# Shaping a minibinder for a WxL domain protein

Target, a WxL domain-containing protein from Actinomycetes: MSLTGLTSDFTLTGVPGATASEPDAVAFTVETNNLAGYSVTVQAATATLVADTAGNTDSIPIGALRVSNSADVLTPVSNAATVLVHTQGTRSAEGGDDLTNDYSVAIPFVNSDTYSVTLNYIAATL

Starting binder, 68 residues: NKADPTDPDGDYARLRIRPGFGFIDIPADEDVSNLDAHPRFRAAQALAFEANAQGWTEEEYYRRVREL

Backbone model:
């Protein structure tokens, strides 16, 4: 199986207390001929988004970031477990299935800065 | 106290999200009802995080995931 065309990065921007949203923030393509189908999961590398500026001790807890799950419900991202973002009981289309996820974040009261995290997208045969 | 989102020095936060990819072919006779508990899936997850942290090529990831 393959997972290709994955968005390399995107940003969510806003003031403390606001919710920032980006529909279809992540796009990717999954191709598999597995008879029983496949799933796609997302997990964060760290429990927080880490501040860019040296001396900024603020961080954003990863659970403030939400991704659309397989039922199109915005679900907190986690470092401890995956979020199921797609599942199907059949093989992909020839040439692959083009999929997207929506993202949102409730921005806490943190210093003005850039806060970064890596997410891990995994496609698995079922 | 409205911040201007186009001003990088303003009263706003920017969250930079960096997706990394992974995949795993799980044998059809293995139980996939709970992927978070599946040993092969957990190994693929750890390998994908390592690949992103080390800047591995997709081919390097492919070679190692086949051994899981």
């Amino acid at each position: 199986m393959s997972l290709t065309g994955l968005t390399s990065d995107f940003t969510l921007t806003g003031v403390p207390g606001a919710t920032a949203s980006e529909p279809d923030a992540v796009a990717f393509t999954v191709e598999t001929n597995n008879l029983a189908g496949y799933s796609v999961t997302v997990q964060a590398a760290t429990a927080t988004l880490v501040a860019d500026t040296a001396g900024n001790t603020d961080s954003i807890p990863i659970g403030a970031l939400r991704v659309s799950n397989s039922a199109d419900v915005l679900t907190p991202v986690s470092n401890a477990a995956t979020v199921l973002v797609h599942t199907q009981g059949t093989r992909s289309a020839e040439g692959g299935d083009d999929l997207t996820n929506d993202y949102s974040v409730a921005i806490p009261f943190v210093n003005s800065d850039t806060y970064s995290v890596t997410l891990n997208y995994i496609a698995a045969t079922l | 106290n409205k911040a201007d989102p186009t001003d990088p020095d303003g009263d706003y936060a920017r969250l930079r999200i960096r997706p990394g990819f992974g995949f795993i072919d799980i044998p059809a006779d293995e139980d996939v009802s709970n992927l978070d508990a599946h040993p092969r899936f957990r190994a693929a997850q750890a390998l994908a995080f390592e690949a992103n942290a080390q800047g591995w090529t997709e081919e390097e990831y492919y070679r190692r995931v086949r051994e899981l």

The site runs along the target's strands. The binder's first strand pairs with target Phe10 to Gly14 on one side and Asp113 to Thr125 on the other. The binder's first helix lies against target Gln43, Asn120 and Ile122, and a binder loop reaches target Thr82.

All structures and outcomes here are computed predictions, not assay measurements. Each mutant is made from the best design so far and compared with it.

## 1. What do F41L, Q45M, F49Y and Y62F do?

The mutant scores far below the starting design, which stays. Binder Phe41, Gln45 and Phe49 form the first helix's contact face, with Gln45 hydrogen-bonding to target Gln43 and Asn120; Tyr62 is peripheral. Methionine cannot replace those side-chain bonds, but no reliable complex emerges to show the cause.

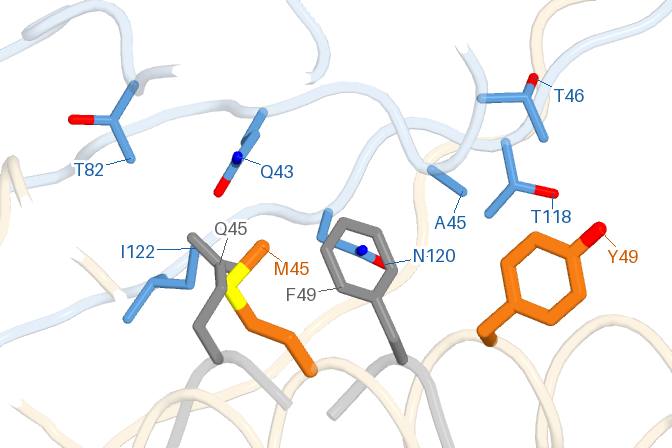
F49Y and Q45M near target Gln43, Ala45 and Asn120, with old side chains gray, new ones orange and target residues blue. Dashes in these pictures mark polar contacts in a single prediction; the text goes by what most predictions agree on, which may be fewer bonds.

## 2. How do I17K and G22I fare?

They underperform badly in silico and are dropped, with the binder's placement uncertain. Binder Ile17 normally nestles against target Phe10, Leu65 and Leu119, a greasy setting for lysine's charge. Binder Gly22 pairs with target Tyr121 and Ala123, where a branched side chain may not fit.

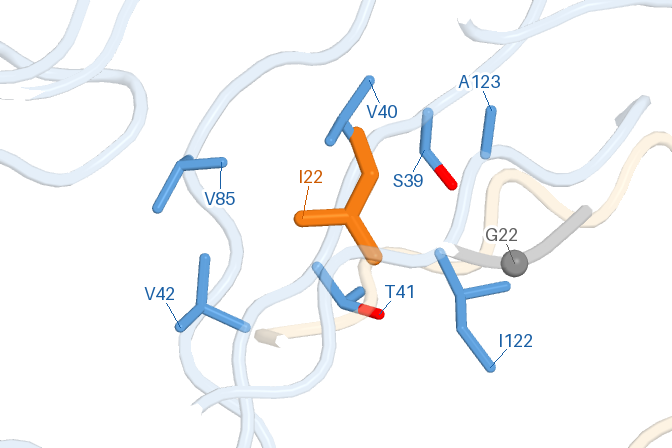
G22I laid onto the earlier design's pose, near target Thr41, Ile122 and Ala123.

## 3. What comes of F21L and D36E?

This mutant is predicted to bind more weakly and is set aside. Binder Leu21 packs against target Leu3 and Leu6, which phenylalanine only grazes. In the loop, the longer Glu36 keeps its hydrogen bonds to target Thr82 but leaves Ala81. Binder Gln45 also loses its bonds to target Asn120, and these losses may outweigh the added packing.

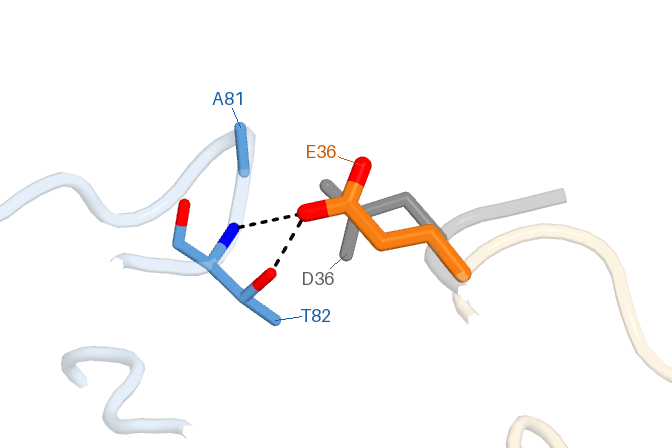
D36E beside target Ala81 and Thr82.

## 4. What about F23Y, V32R, D36L and F41L?

The combination scores below the starting design and is discarded without a dependable model. Leucine cannot make binder Asp36's side-chain bonds to target Thr82, and it offers less surface than binder Phe41 to target Ile122 and Ala124. The other mutations alter contacts with target Met1 and Leu126, so blame cannot be assigned.

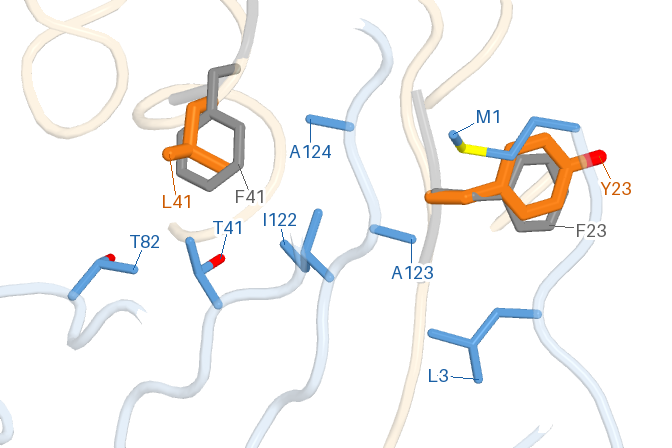
F23Y and F41L among target Met1, Thr41, Ile122 and Ala124.

## 5. How does the binder respond to R14V and I24F?

It underperforms in silico, so neither is kept. Both sit in the pairing strand, where binder Arg14 rests on target Thr11 and Ile24 on target Ala124. Valine may be too short or phenylalanine too bulky, but the modelled complex is too uncertain to tell.

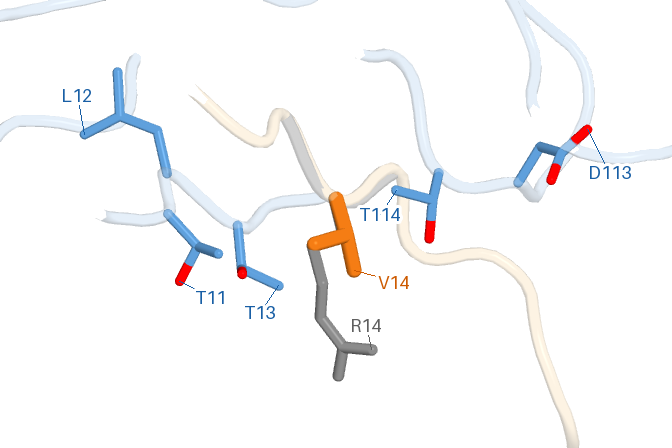
R14V near target Thr11, Thr13 and Thr114.

## 6. What happens with A3L and I26S?

Predicted binding is much weaker, with no trustworthy placement, and both are dropped. Binder Ala3 has no steady target contact, and binder Ile26 bonds to target Thr125 through its backbone, which serine could also do. The contacts do not explain this result.

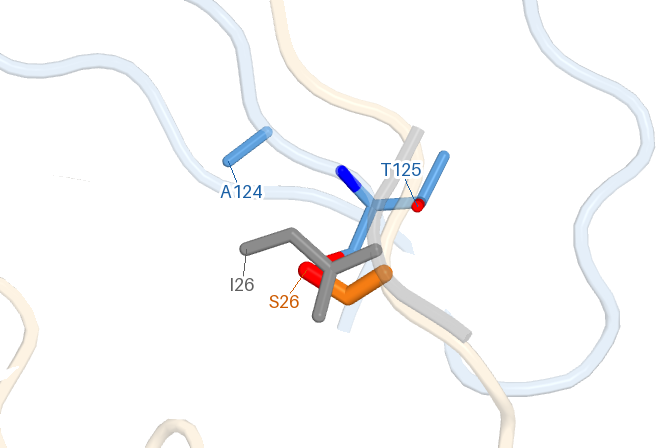
I26S beside target Ala124 and Thr125.

## 7. Where do D11E and I24V leave the design?

It scores below the start, which remains the best design so far. Binder Glu11 stays marginal, and Val24 keeps isoleucine's strand pairing and contact with target Ala124. Elsewhere, binder Asp36 loses some hold on target Ala81 and Thr82, and Gln45 leaves target Ile122, suggesting a small shift in seating.

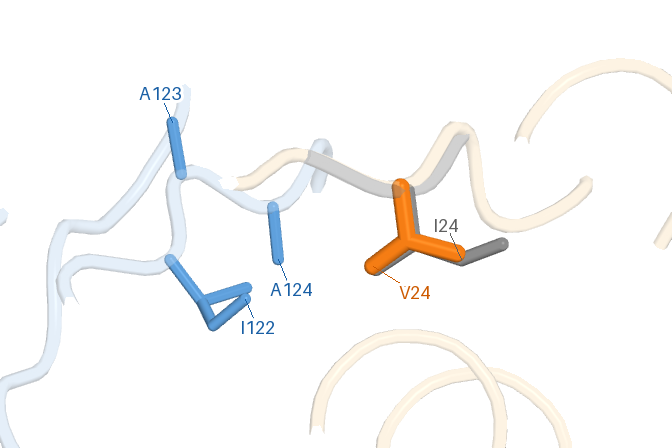
I24V beside target Ile122, Ala123 and Ala124.

## 8. What is the effect of I17R and F23Y?

The mutant is predicted to bind more weakly and is not kept. Binder Arg17 reaches the backbone of target Thr7 but loses isoleucine's pairing with target Phe10 and packing on Leu65. Binder Tyr23 gains a bond to target Met1 as Asp25 loses one. Together with I17K, this suggests that the hydrophobic patch disfavors charge, though neither mutation is tested alone.

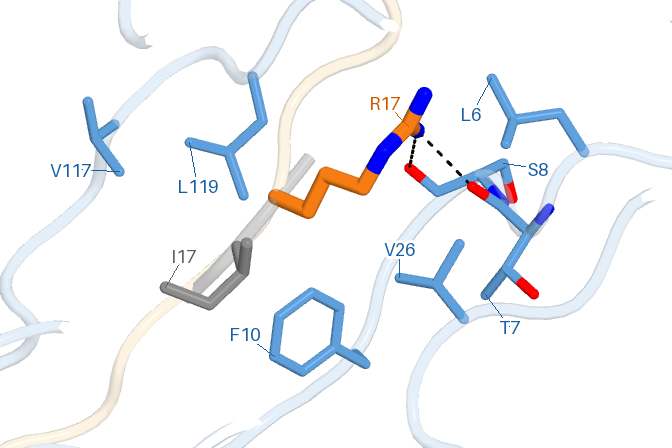
I17R among target Thr7, Phe10, Val26 and Leu119.

## 9. How do D36F and N52Y perform?

They score far below the starting design and are abandoned, leaving no reliable complex. A phenyl ring cannot reproduce binder Asp36's hydrogen bonds to target Thr82, a plausible cost. Tyrosine also adds bulk where binder Asn52 only brushes target Thr118.

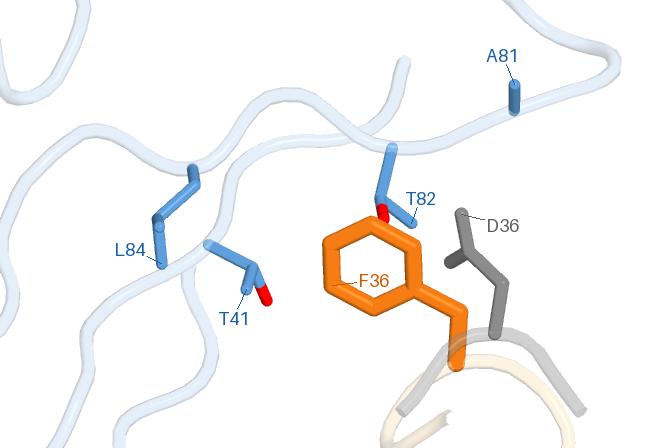
D36F near target Ala81, Thr82 and Leu84.

## 10. What follows from L15I, I24M, F49Y and Y62K?

This mutant outperforms the start in silico and becomes the best design so far. Binder Ile15, with a branched side chain suited to strands, trades target Leu49 and Ile60 for Leu12 and Tyr115 while keeping Val105. Binder Tyr49 adds hydrogen bonding to the target backbone from Gln43 to Ala45. Binder Met24 loses packing on target Ala124, and Lys62 remains peripheral. The new contacts at 15 and 49 are plausible contributors, but neither is isolated.

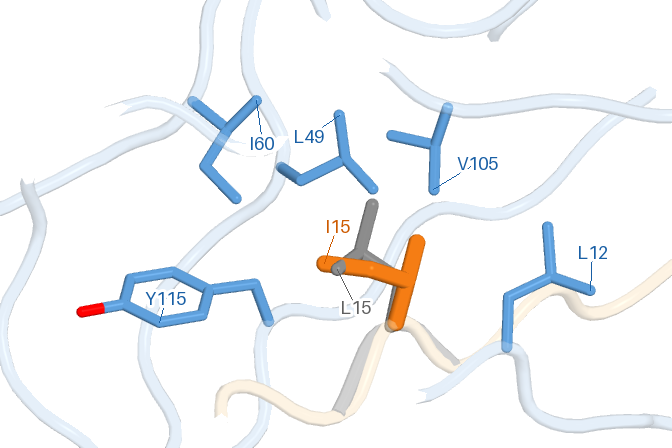
L15I among target Leu12, Leu49, Ile60, Val105 and Tyr115.

## 11. What do A13N, F23M, I26H and E58Q bring?

The mutant scores far below the best design so far and is dropped. Binder Asn13, His26 and Gln58 all add hydrogen bonds to the target backbone, while Met23 trades target Ala123 for Leu3. Asn13 also puts a polar group against target Ile107 and Tyr115. Shedding water from such groups may cost more than their new bonds repay.

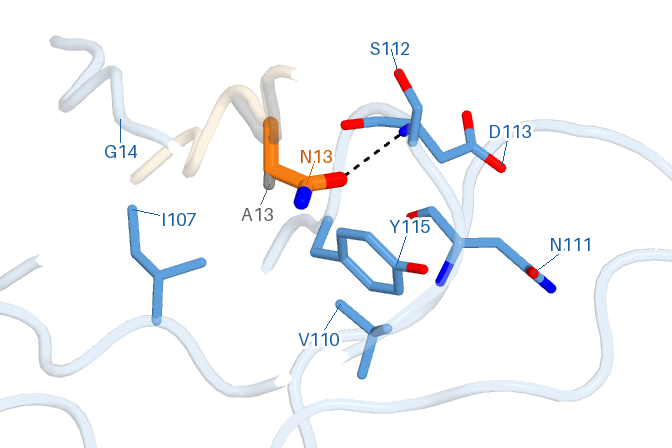
A13N near target Ile107, Asp113 and Tyr115.

## 12. How do M24I and V32T compare?

The pair is predicted to bind more tightly, and both carry forward. Restored to isoleucine, binder position 24 packs on target Ala124 again, and binder Leu35 joins it. Binder Thr32, similar in shape to valine, keeps the contact with target Leu126. Better coverage of Ala124 is a likely explanation, though threonine may contribute.

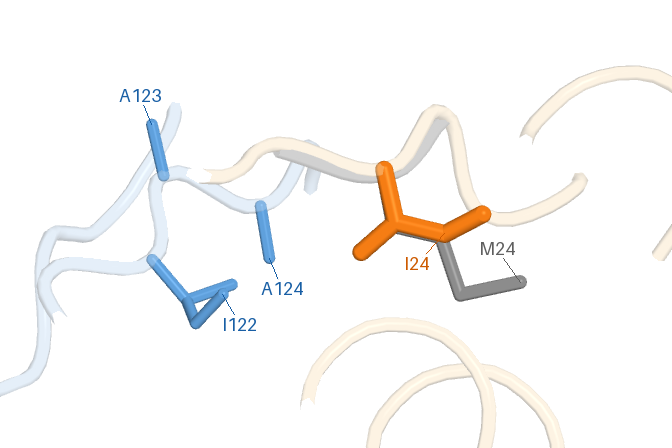
M24I beside target Ile122, Ala123 and Ala124.

## 13. What happens with A44P and Q45L?

The design underperforms sharply in silico, with no credible placement, so both are dropped. Proline at binder position 44 probably disturbs the first helix because it lacks a backbone hydrogen-bond donor. Leucine also removes binder Gln45's side-chain bond to target Gln43.

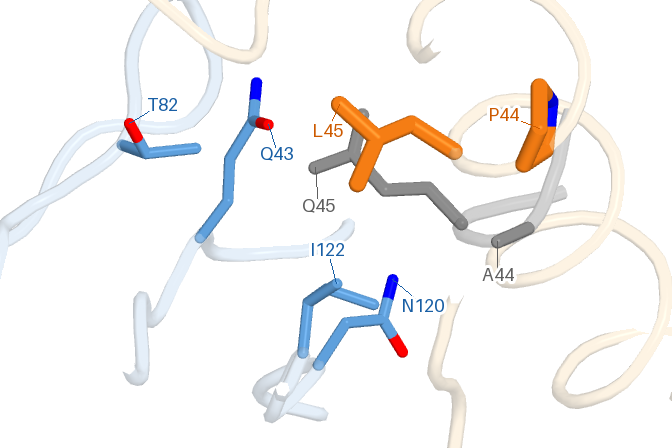
Q45L and A44P near target Gln43, Asn120 and Ile122.

## 14. What about P8V, R18A, F21M and F23M?

Binding is predicted to be far weaker, and none is kept. Binder Val8 loses proline's backbone bond to target Ser112. Binder Ala18 still pairs along the strand but cannot reach target Asp9, which suits arginine's positive charge. Binder Met21 gains target Leu3, while Met23 gives up target Ser2 and Ala123. These scattered losses may add up.

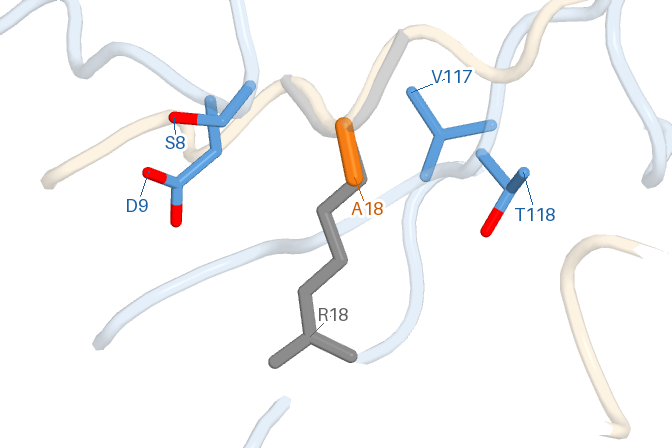
R18A near target Asp9, Val117 and Thr118.

## 15. How do P19S and F41Y fare?

They score well below the best design so far and are discarded. Binder Ser19 gains a backbone bond with target Ser8 but loses proline's packing against target Phe10 and Tyr121. Binder Tyr41 keeps the ring's contacts and adds a bond to target Thr41. The lost hydrophobic packing looks the likelier cost.

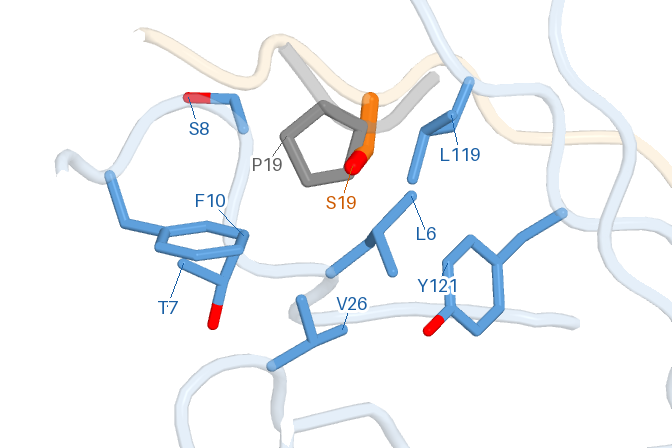
P19S among target Leu6, Ser8, Phe10 and Tyr121.

## 16. What comes of Y12W and Q45T?

The mutant underperforms in silico and is set aside. Binder Trp12 covers the same target stretch as tyrosine, Thr13 to Val15, gaining no partner. The shorter binder Thr45 touches target Ile122 but loses the bonds to Gln43 and Asn120, which may explain the decline.

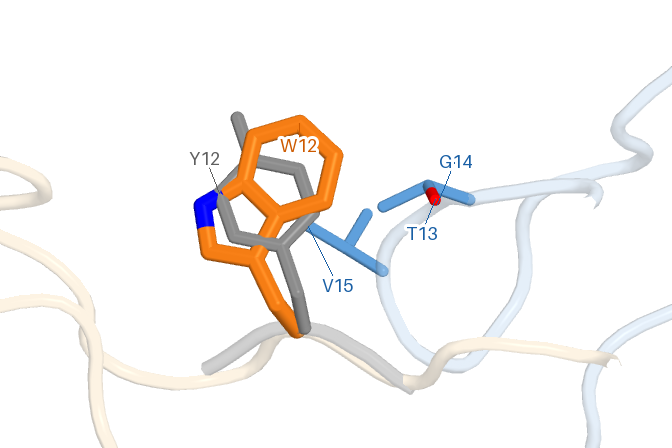
Y12W beside target Thr13, Gly14 and Val15.

## 17. What is the effect of P5S, I15L, I26L and F41Y?

Predicted binding weakens, so the best design so far stands. Binder Ser5 loses proline's contact with target Thr13, and Leu15 returns to target Leu49 and Ile60, giving up packing on Leu12 and Tyr115. Binder Leu26 gains target Ala124 as Leu35 loses it, and Tyr41 again bonds to target Thr41. The result fits a preference for Ile15 without proving it.

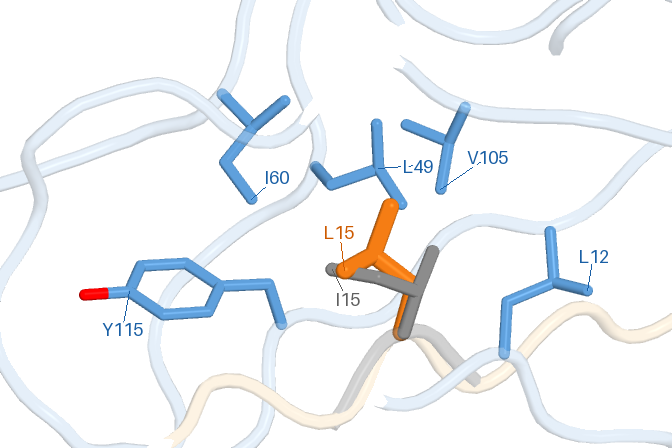
I15L among target Leu12, Leu49, Ile60, Val105 and Tyr115.

## 18. How does the binder respond to R14H and E58V?

It scores above the best design so far, and both mutations are kept. Binder His14 preserves the strand pairing and trades target Thr11 for packing and a hydrogen bond with Thr13. In the second helix, binder Val58 packs on target Thr4, which glutamate only skims, and Phe23 gains target Leu3. Either mutation could supply the benefit.

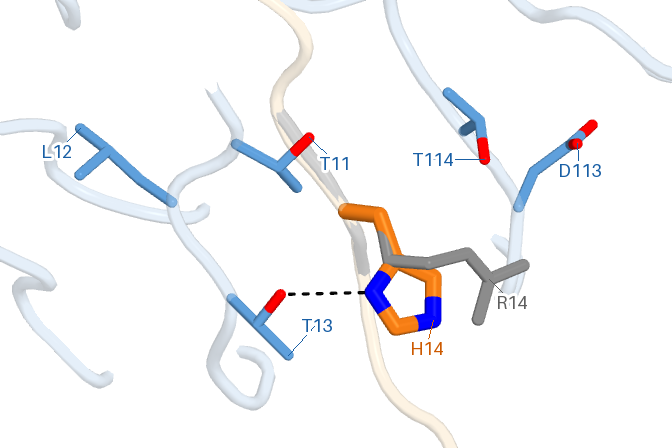
R14H near target Thr11, Thr13 and Thr114.

## Which design comes out best?

Mutant 18 is predicted to bind far more tightly than the start, with a confidently modelled interface. It carries R14H, L15I, V32T, F49Y, E58V and Y62K.

Final binder: NKADPTDPDGDYAHIRIRPGFGFIDIPADEDTSNLDAHPRFRAAQALAYEANAQGWTVEEYKRRVREL

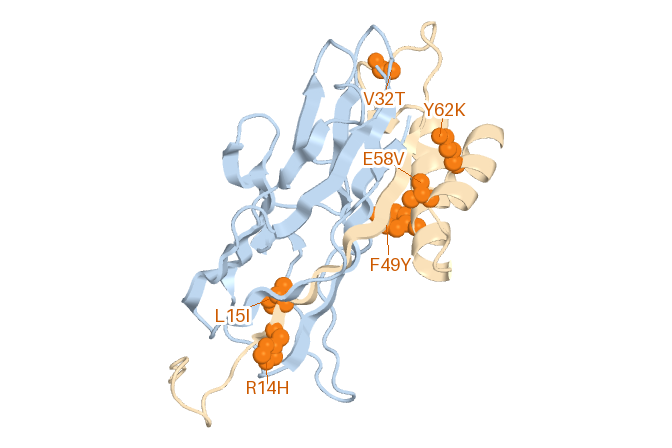
The whole final complex, with the target pale blue, the binder pale orange and side chains that differ from the start as orange spheres.

## What does this target want from a binder?

The predictions favor an unbroken pairing strand across binder positions 13 to 24. Its side chains are best small at Ala13 and Gly22, and hydrophobic at Ile15, Ile17, Pro19, Phe23 and Ile24. His14 suits the target's neighboring threonines, and Arg18 suits target Asp9.

Beyond the strand, they favor binder Asp36 bonding to target Thr82, Phe41 covering target Ile122 and Ala124, and Gln45 reaching target Gln43. Binder Tyr49 and Val58 add packing on target Ala45 and Thr4.

The predictions argue against charge at binder position 17, proline within the first helix, nonpolar replacements at 36 or 45, and trading hydrophobic packing for extra hydrogen bonds. Because every mutant combines mutations, these preferences remain inferences.